# Shaping a minibinder for a bacterial DUF3291 protein

The target is a bacterial protein containing a DUF3291 domain. Its binding site is a largely hydrophobic helical surface, bordered by charged residues and a neighboring strand.

Target sequence: MSYISITGLKPKGIIGFFRFWRFAIPSFEQAKKAKGIQFCEVKRIQGHQCTLTVWESRDAMLDFMRSGVHLKAMKSFRRIATGRTFGYESESIPTWAEAFKLLQEKGKYY

Starting minibinder, 87 residues: SAKGLSPADRLAQFLAQQLYAAAKEDKGFKKVAKKLEKLFEKYENVTAKEFVKILEDFANNDKDISKELKDHILSFIKTFKKAFGLQ

Modelled complex:
Amino acid sequence: MSYISITGLKPKGIIGFFRFWRFAIPSFEQAKKAKGIQFCEVKRIQGHQCTLTVWESRDAMLDFMRSGVHLKAMKSFRRIATGRTFGYESESIPTWAEAFKLLQEKGKYY
Amino acid sequence: SAKGLSPADRLAQFLAQQLYAAAKEDKGFKKVAKKLEKLFEKYENVTAKEFVKILEDFANNDKDISKELKDHILSFIKTFKKAFGLQ
Repeated sequence: MSYISITGLKPKGIIGFFRFWRFAIPSFEQAKKAKGIQFCEVKRIQGHQCTLTVWESRDAMLDFMRSGVHLKAMKSFRRIATGRTFGYESESIPTWAEAFKLLQEKGKYY
Repeated sequence: SAKGLSPADRLAQFLAQQLYAAAKEDKGFKKVAKKLEKLFEKYENVTAKEFVKILEDFANNDKDISKELKDHILSFIKTFKKAFGLQ
């Protein structure tokens, strides 16, 4: 059983793009090296910057989210982007079509 | 997955596409946004080094760019270069 995390973000304008990715790039690089990460991919879908990560467990994902780099990105996040996130347990990795549908149907704004 | 491109190159391609989308929506920077849009309009296979150079040249040489936007671009480039070990 793996934990699936789906995020879709839209930076606020062109300045928001540069501000968002200045914080997001280090977080993304740390995610690829995080303990318990199994899969990490990004895709642009209908104007949203979407991230799909798969973790050995929910605890592994939470440990990453509490890390200094990711926490710093989250603190800046609301001022420079709008977005949704959704997480769930699964035995299989969703396709991007499935992931985006789940994000739209069940994603929580933040 | 990469089609003969490094992970850094794939991210640069993704970021160029996102910049193009952001530029189209930024009414406060219309003239600069149009230039950036055109700069990346045909972007499909840009290496990480090419992506950085394109943005750096634009930020340093464009006559319409505000100091605020220039500073954001250069700060972003610094972070991107550090993440991927670029000069």

All structures and binding changes here are computational predictions, not observations. Each mutant is built from and compared with the reference, the best design so far. Changes are always in the binder.

## Mutant 1

Binder Q18, in helix 1, touches target F17 and R44 and hydrogen-bonds to Q49. What does Q18→R do?

Prediction: Affinity falls sharply. The arginine finds no steady partner, the pose shifts, and binder F14 loses target V42, K43 and R44. A long, positive side chain probably fits poorly beside R44.

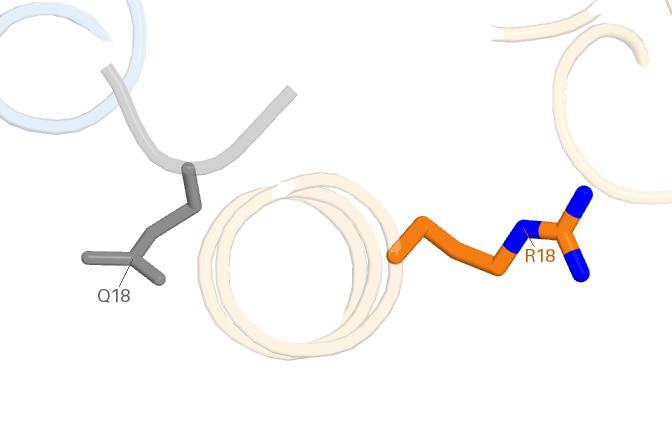
Q18→R, with no target residue near enough to draw; close-ups show old side chains gray, new ones orange and target residues blue. Only one of the repeated predictions is pictured each time, with dashes for its possible hydrogen bonds; some don't hold up in repeat predictions, and the text doesn't count them.

## Mutant 2

Binder L15 rests on target F17 and W21, loop residue D26 hydrogen-bonds to the target's I14 backbone, and F29 covers I14 and I15. How does L15→I/D26→V/F29→I fare?

Prediction: A large loss, with no reliable binding mode. Valine cannot keep the side-chain hydrogen bond, and the isoleucines may pack poorly, but their effects are inseparable.

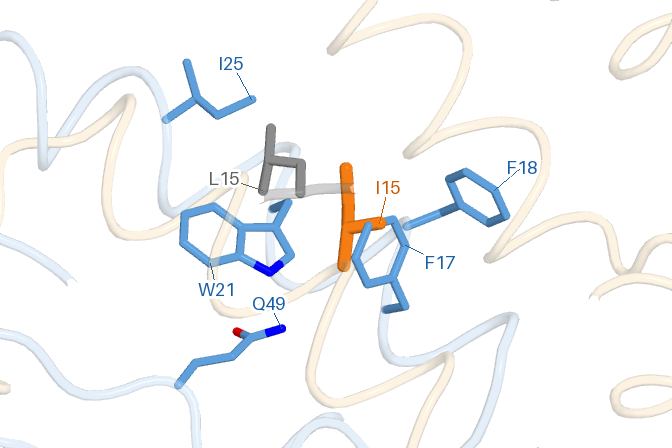
L15→I near target F17, F18 and W21.

## Mutant 3

Binder E25 forms a salt bridge with target K10, while H72, in helix 4, touches I15 and hydrogen-bonds to R19. What follows from E25→K/H72→Q?

Prediction: The modelled interface deteriorates badly and the pose becomes uncertain. Reversing the charge beside K10 is a plausible cause, though either change could be responsible.

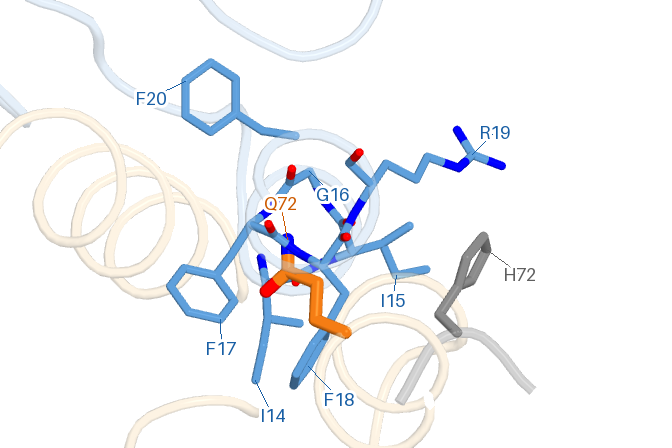
H72→Q near target I15, F18 and R19.

## Mutant 4

What about H72→M alone, at that contact with target I15 and R19?

Prediction: Affinity drops steeply, and no dependable pose emerges. Methionine may lack both histidine's fit and its polar contact with R19.

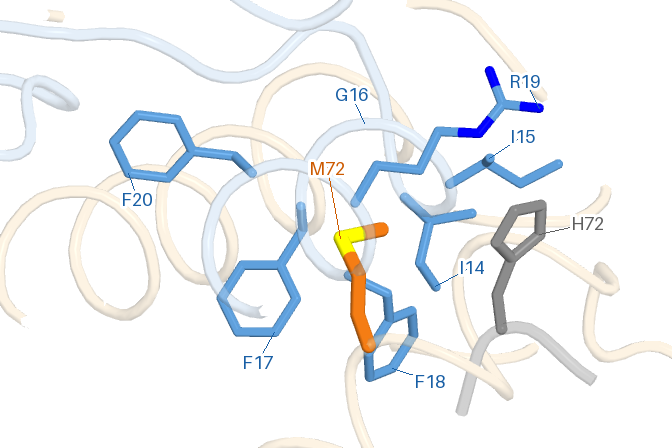
H72→M near target I15, F18 and R19.

## Mutant 5

Binder A22 touches target F17, E68 touches I15, and L69 covers I14, I15 and F18. How does A22→D/E68→I/L69→W compare?

Prediction: It is expected to reduce affinity greatly, leaving the binder's placement unresolved. Charge against F17 or tryptophan crowding could contribute.

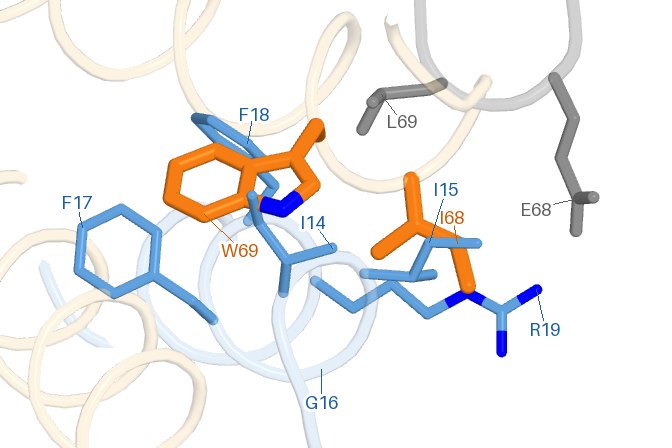
L69→W/E68→I near target I14, I15 and F18.

## Mutant 6

Binder L19 contacts target I14, F17 and F18, and E68 lies against I15. What does L19→A/E68→Y bring?

Prediction: A large loss, without a trustworthy pose. Alanine may leave a hydrophobic gap, but the tyrosine could also be responsible.

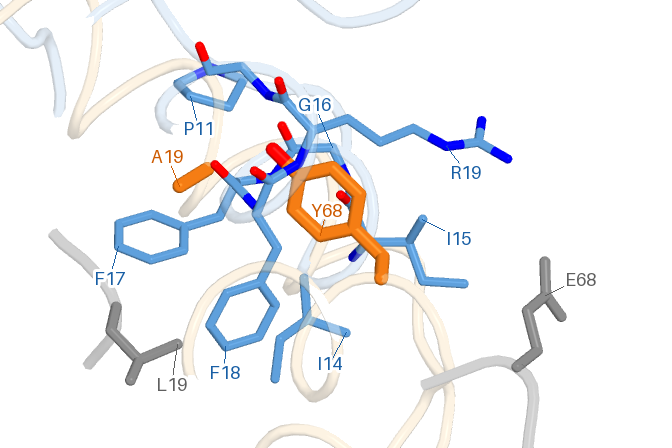
L19→A/E68→Y near target I14, I15, F17 and F18.

## Mutant 7

What happens with only E68→Y, beside target I15?

Prediction: This strongly destabilizes the modelled complex, and the pose is again uncertain. Losing negative charge near target R19 may matter. Since this change suffices, mutant 6 says little about L19.

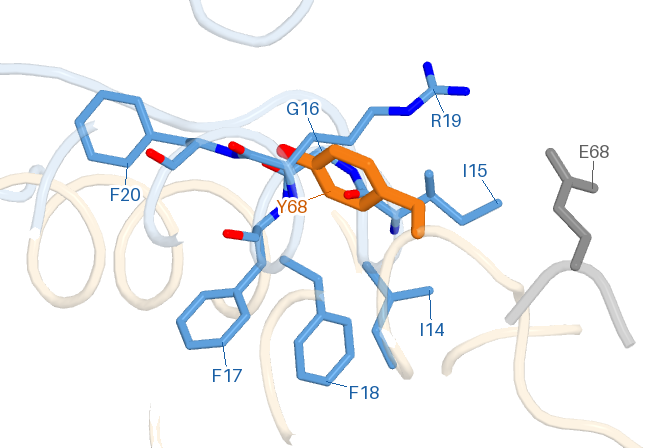
E68→Y near target I15 and R19.

## Mutant 8

Binder L11, in helix 1, has no steady target contact, and F84, ending helix 4, touches target E29. What is the effect of L11→M/F84→Y?

Prediction: Affinity rises, and this becomes the reference. M11 reaches target W21 and F28, while Y84 packs against I25 and hydrogen-bonds to E29. Flexible methionine and tyrosine's hydroxyl may both help.

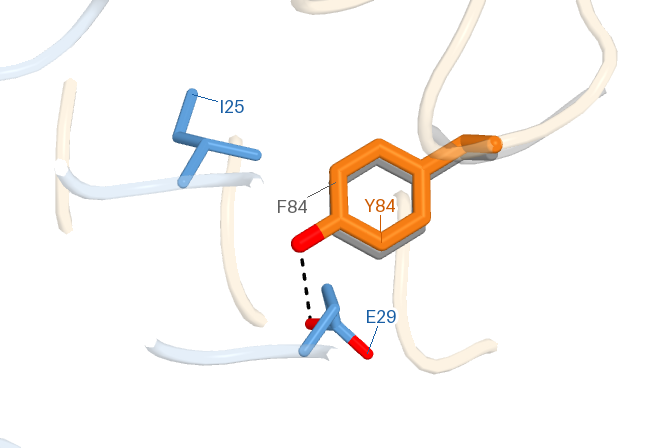
F84→Y with target I25 and E29.

## Mutant 9

Binder A83 only grazes target I25. What does A83→T do?

Prediction: A large loss, with no reliable pose. So slight a contact explains little, though β-branched threonine may disturb the helix.

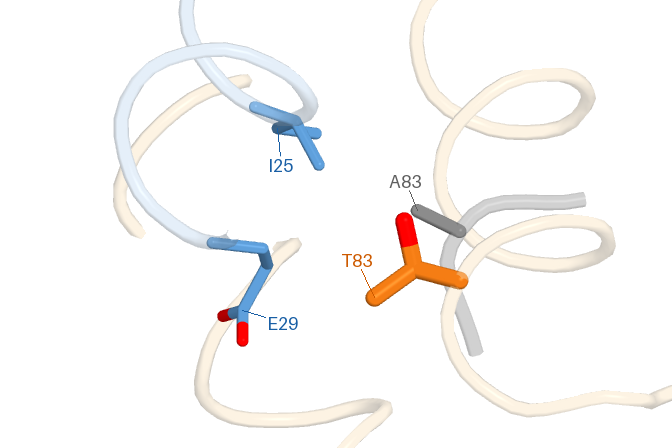
A83→T near target I25 and E29.

## Mutant 10

Binder L69 now lies against target I15 and F18, and S75 brushes R22. How does L69→I/S75→Q fare?

Prediction: The modelled interface deteriorates severely, with no clear binding mode. Isoleucine's branching may spoil the fit, but neither change is isolated.

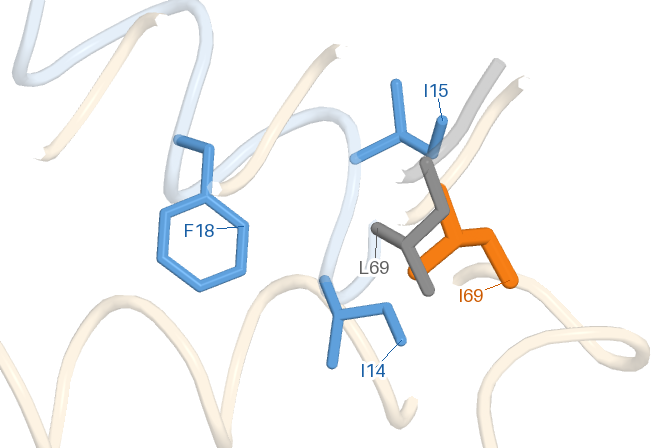
L69→I near target I14, I15 and F18.

## Mutant 11

Binder P7, early in helix 1, makes only faint contact with target K32. What follows from P7→K?

Prediction: Affinity falls steeply and the pose is unresolved. Repulsion from K32 or an altered helix start could be the cause.

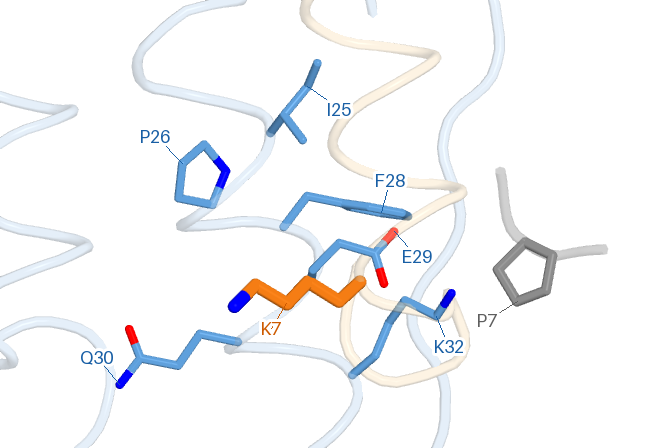
P7→K near target F28, E29 and K32.

## Mutant 12

Binder A22 touches target F17, D26 bonds to the I14 backbone, and Y84 bonds to E29. How does A22→Y/D26→S/Y84→K compare?

Prediction: Affinity is about unchanged, so the reference stays. Y22 hydrogen-bonds to target Q49 and the G47 backbone, but S26 loses the bond to I14. K84 pairs with target E29 while approaching the like-charged K32, and binder F14 loses K43 and R44. Gains and losses may cancel.

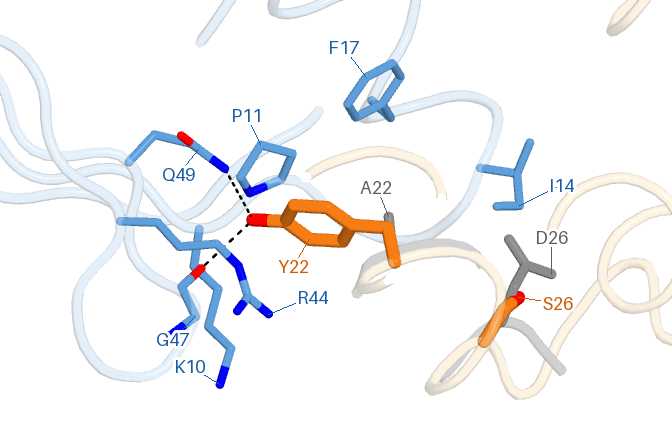
A22→Y/D26→S with target I14, F17, G47 and Q49.

## Mutant 13

Binder D26 holds the target's I14 backbone, H72 touches I15 and R19, and S75 skims R22. What does D26→E/H72→A/S75→E bring?

Prediction: A gain, and a new reference. E26 keeps the backbone bond, and E75 forms a salt bridge with target R22. A72 makes little contact, while binder E68 now reaches R19. Alanine may make room that glutamine and methionine would not, though no change earns the credit alone.

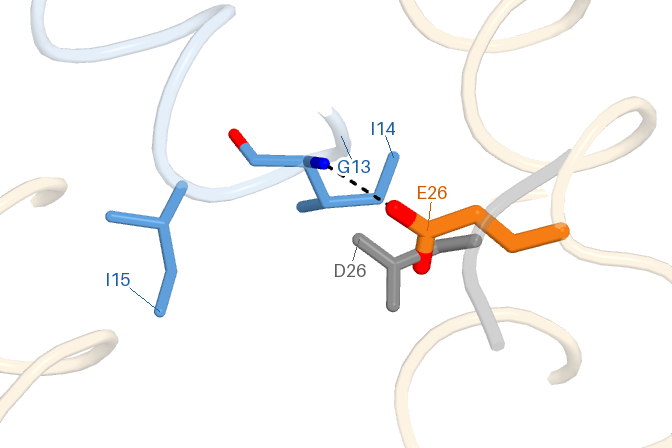
D26→E with target G13, I14 and I15.

## Mutant 14

Binder F14 sits against target W21, V42 and K43. What is the effect of F14→Y?

Prediction: Affinity holds about level, and the reference stays. Y14 keeps those contacts and hydrogen-bonds to target Q49 and the R44 backbone. Stripping water from the hydroxyl may cost what these bonds repay.

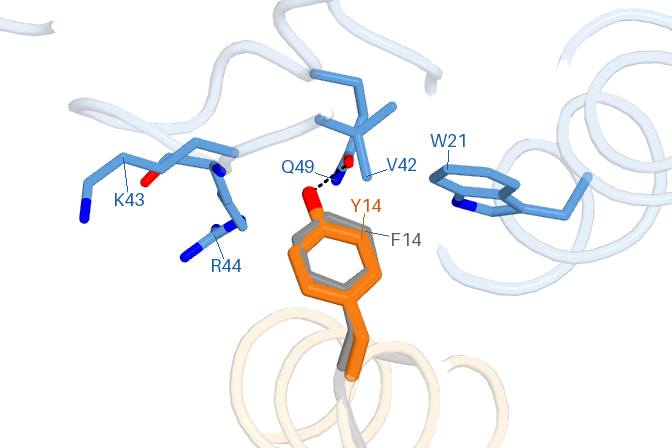
F14→Y with target W21, V42, K43, R44 and Q49.

## Mutant 15

Binder Q18 now touches target F17 and hydrogen-bonds to R44. How does Q18→G fare?

Prediction: The change stabilizes the modelled complex and is carried forward. Glycine makes scant contact, and binder E25 loses a salt bridge to target R44. However, binder F14 regains R44, and F29 regains I14. Removing bulk may let the surfaces settle together, consistent with arginine's predicted loss here.

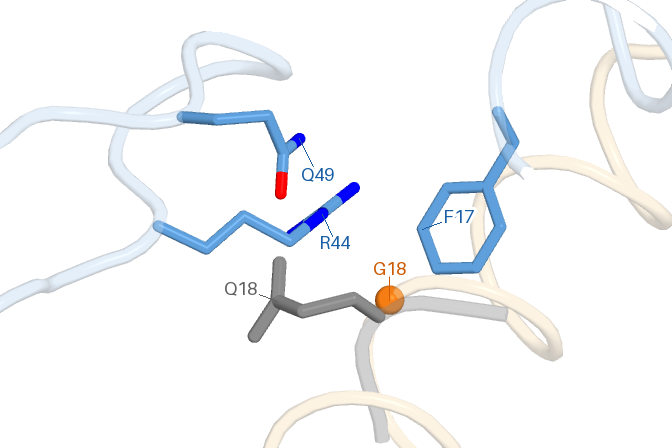
Q18→G with target F17, R44 and Q49.

## Mutant 16

Binder E68 now touches target I15 and forms a salt bridge with R19. What does E68→Y do in this setting?

Prediction: Affinity falls, though less than in mutant 7. Y68 still touches I15 but offers R19 only a neutral hydrogen bond. Both results suggest that an acid suits this position.

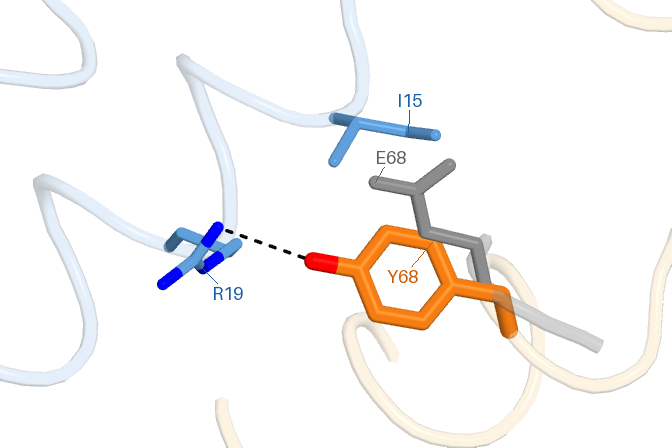
E68→Y with target I15 and R19.

## Mutant 17

Binder L36, in helix 2, grazes target I14, L69 covers I14, I15 and F18, and Y84 contacts I25 and E29. What follows from L36→Y/L69→I/Y84→R?

Prediction: The modelled interface deteriorates. Y36 reaches target I14 and F18, but I69 keeps only I15, and binder F29 loses I14 and I15. R84 pairs with target E29 yet sits near positive K32. Disrupted packing and repulsion may both contribute.

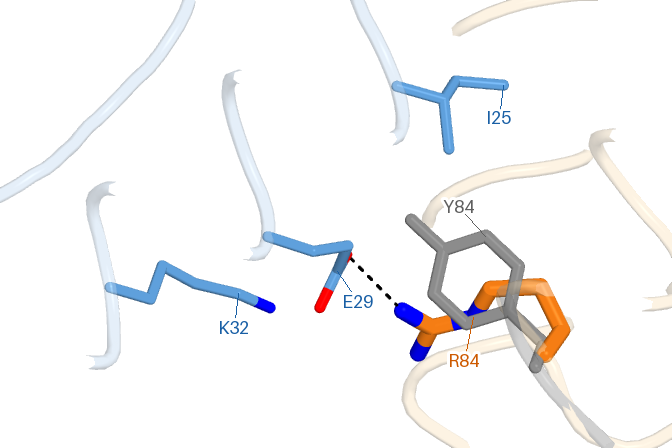
Y84→R with target I25, E29 and K32.

## Mutant 18

Binder E26 touches target I14 and hydrogen-bonds to its backbone. How does E26→Y compare?

Prediction: It is expected to reduce affinity. Y26 rests on target G13 and I14 without the hydrogen bond, suggesting that ring packing cannot replace this polar anchor.

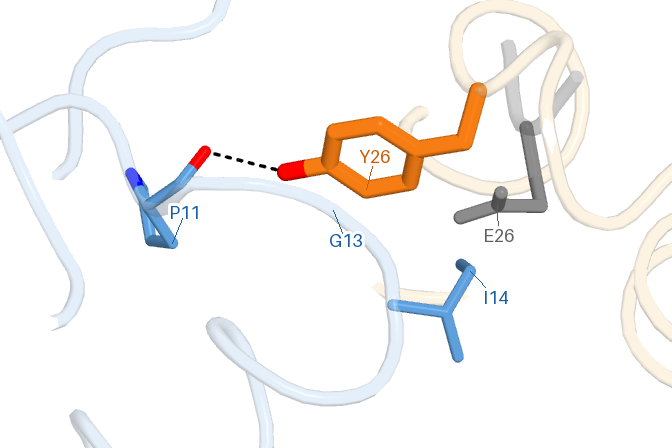
E26→Y with target P11, G13 and I14.

## What the predictions favor

The best design is mutant 15, carrying L11→M/Q18→G/D26→E/H72→A/S75→E/F84→Y, with a confidently modelled interface and a large predicted gain over the start.

Final sequence: SAKGLSPADRMAQFLAQGLYAAAKEEKGFKKVAKKLEKLFEKYENVTAKEFVKILEDFANNDKDISKELKDAILEFIKTFKKAYGLQ

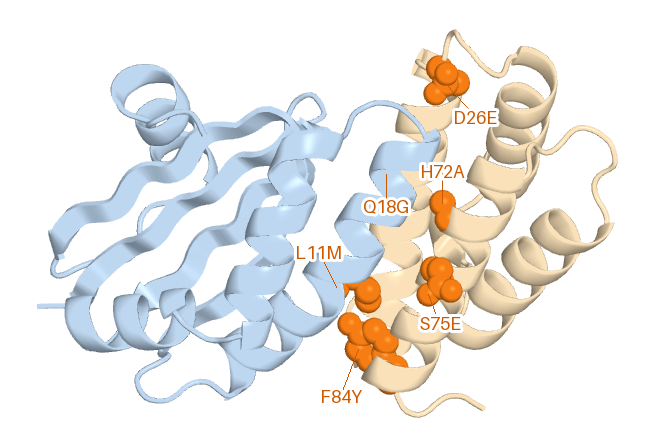
The final complex, with the target pale blue, the binder pale orange and changed side chains as orange spheres.

The predictions favor a hydrophobic center. Binder L15, L19, F29, L55, L69, I73 and F76 cover target I14, I15, F17, F18, W21 and I25, although none is tested alone. Binder position 14 takes either phenylalanine or tyrosine against target W21 and the strand, and M11 extends the packing to target F28.

Around the rim, they favor binder acids at 26 for the target's I14 backbone, at 68 for R19 and at 75 for R22, plus tyrosine at 84 for E29. Glycine suits binder position 18, and alanine is accommodated at 72.

They disfavor arginine at binder position 18, tyrosine at 26 or 68, methionine at 72, threonine at 83 and lysine at 7. Replacing L69 also warrants caution: every mutant that does so, always alongside other changes, shows a predicted loss.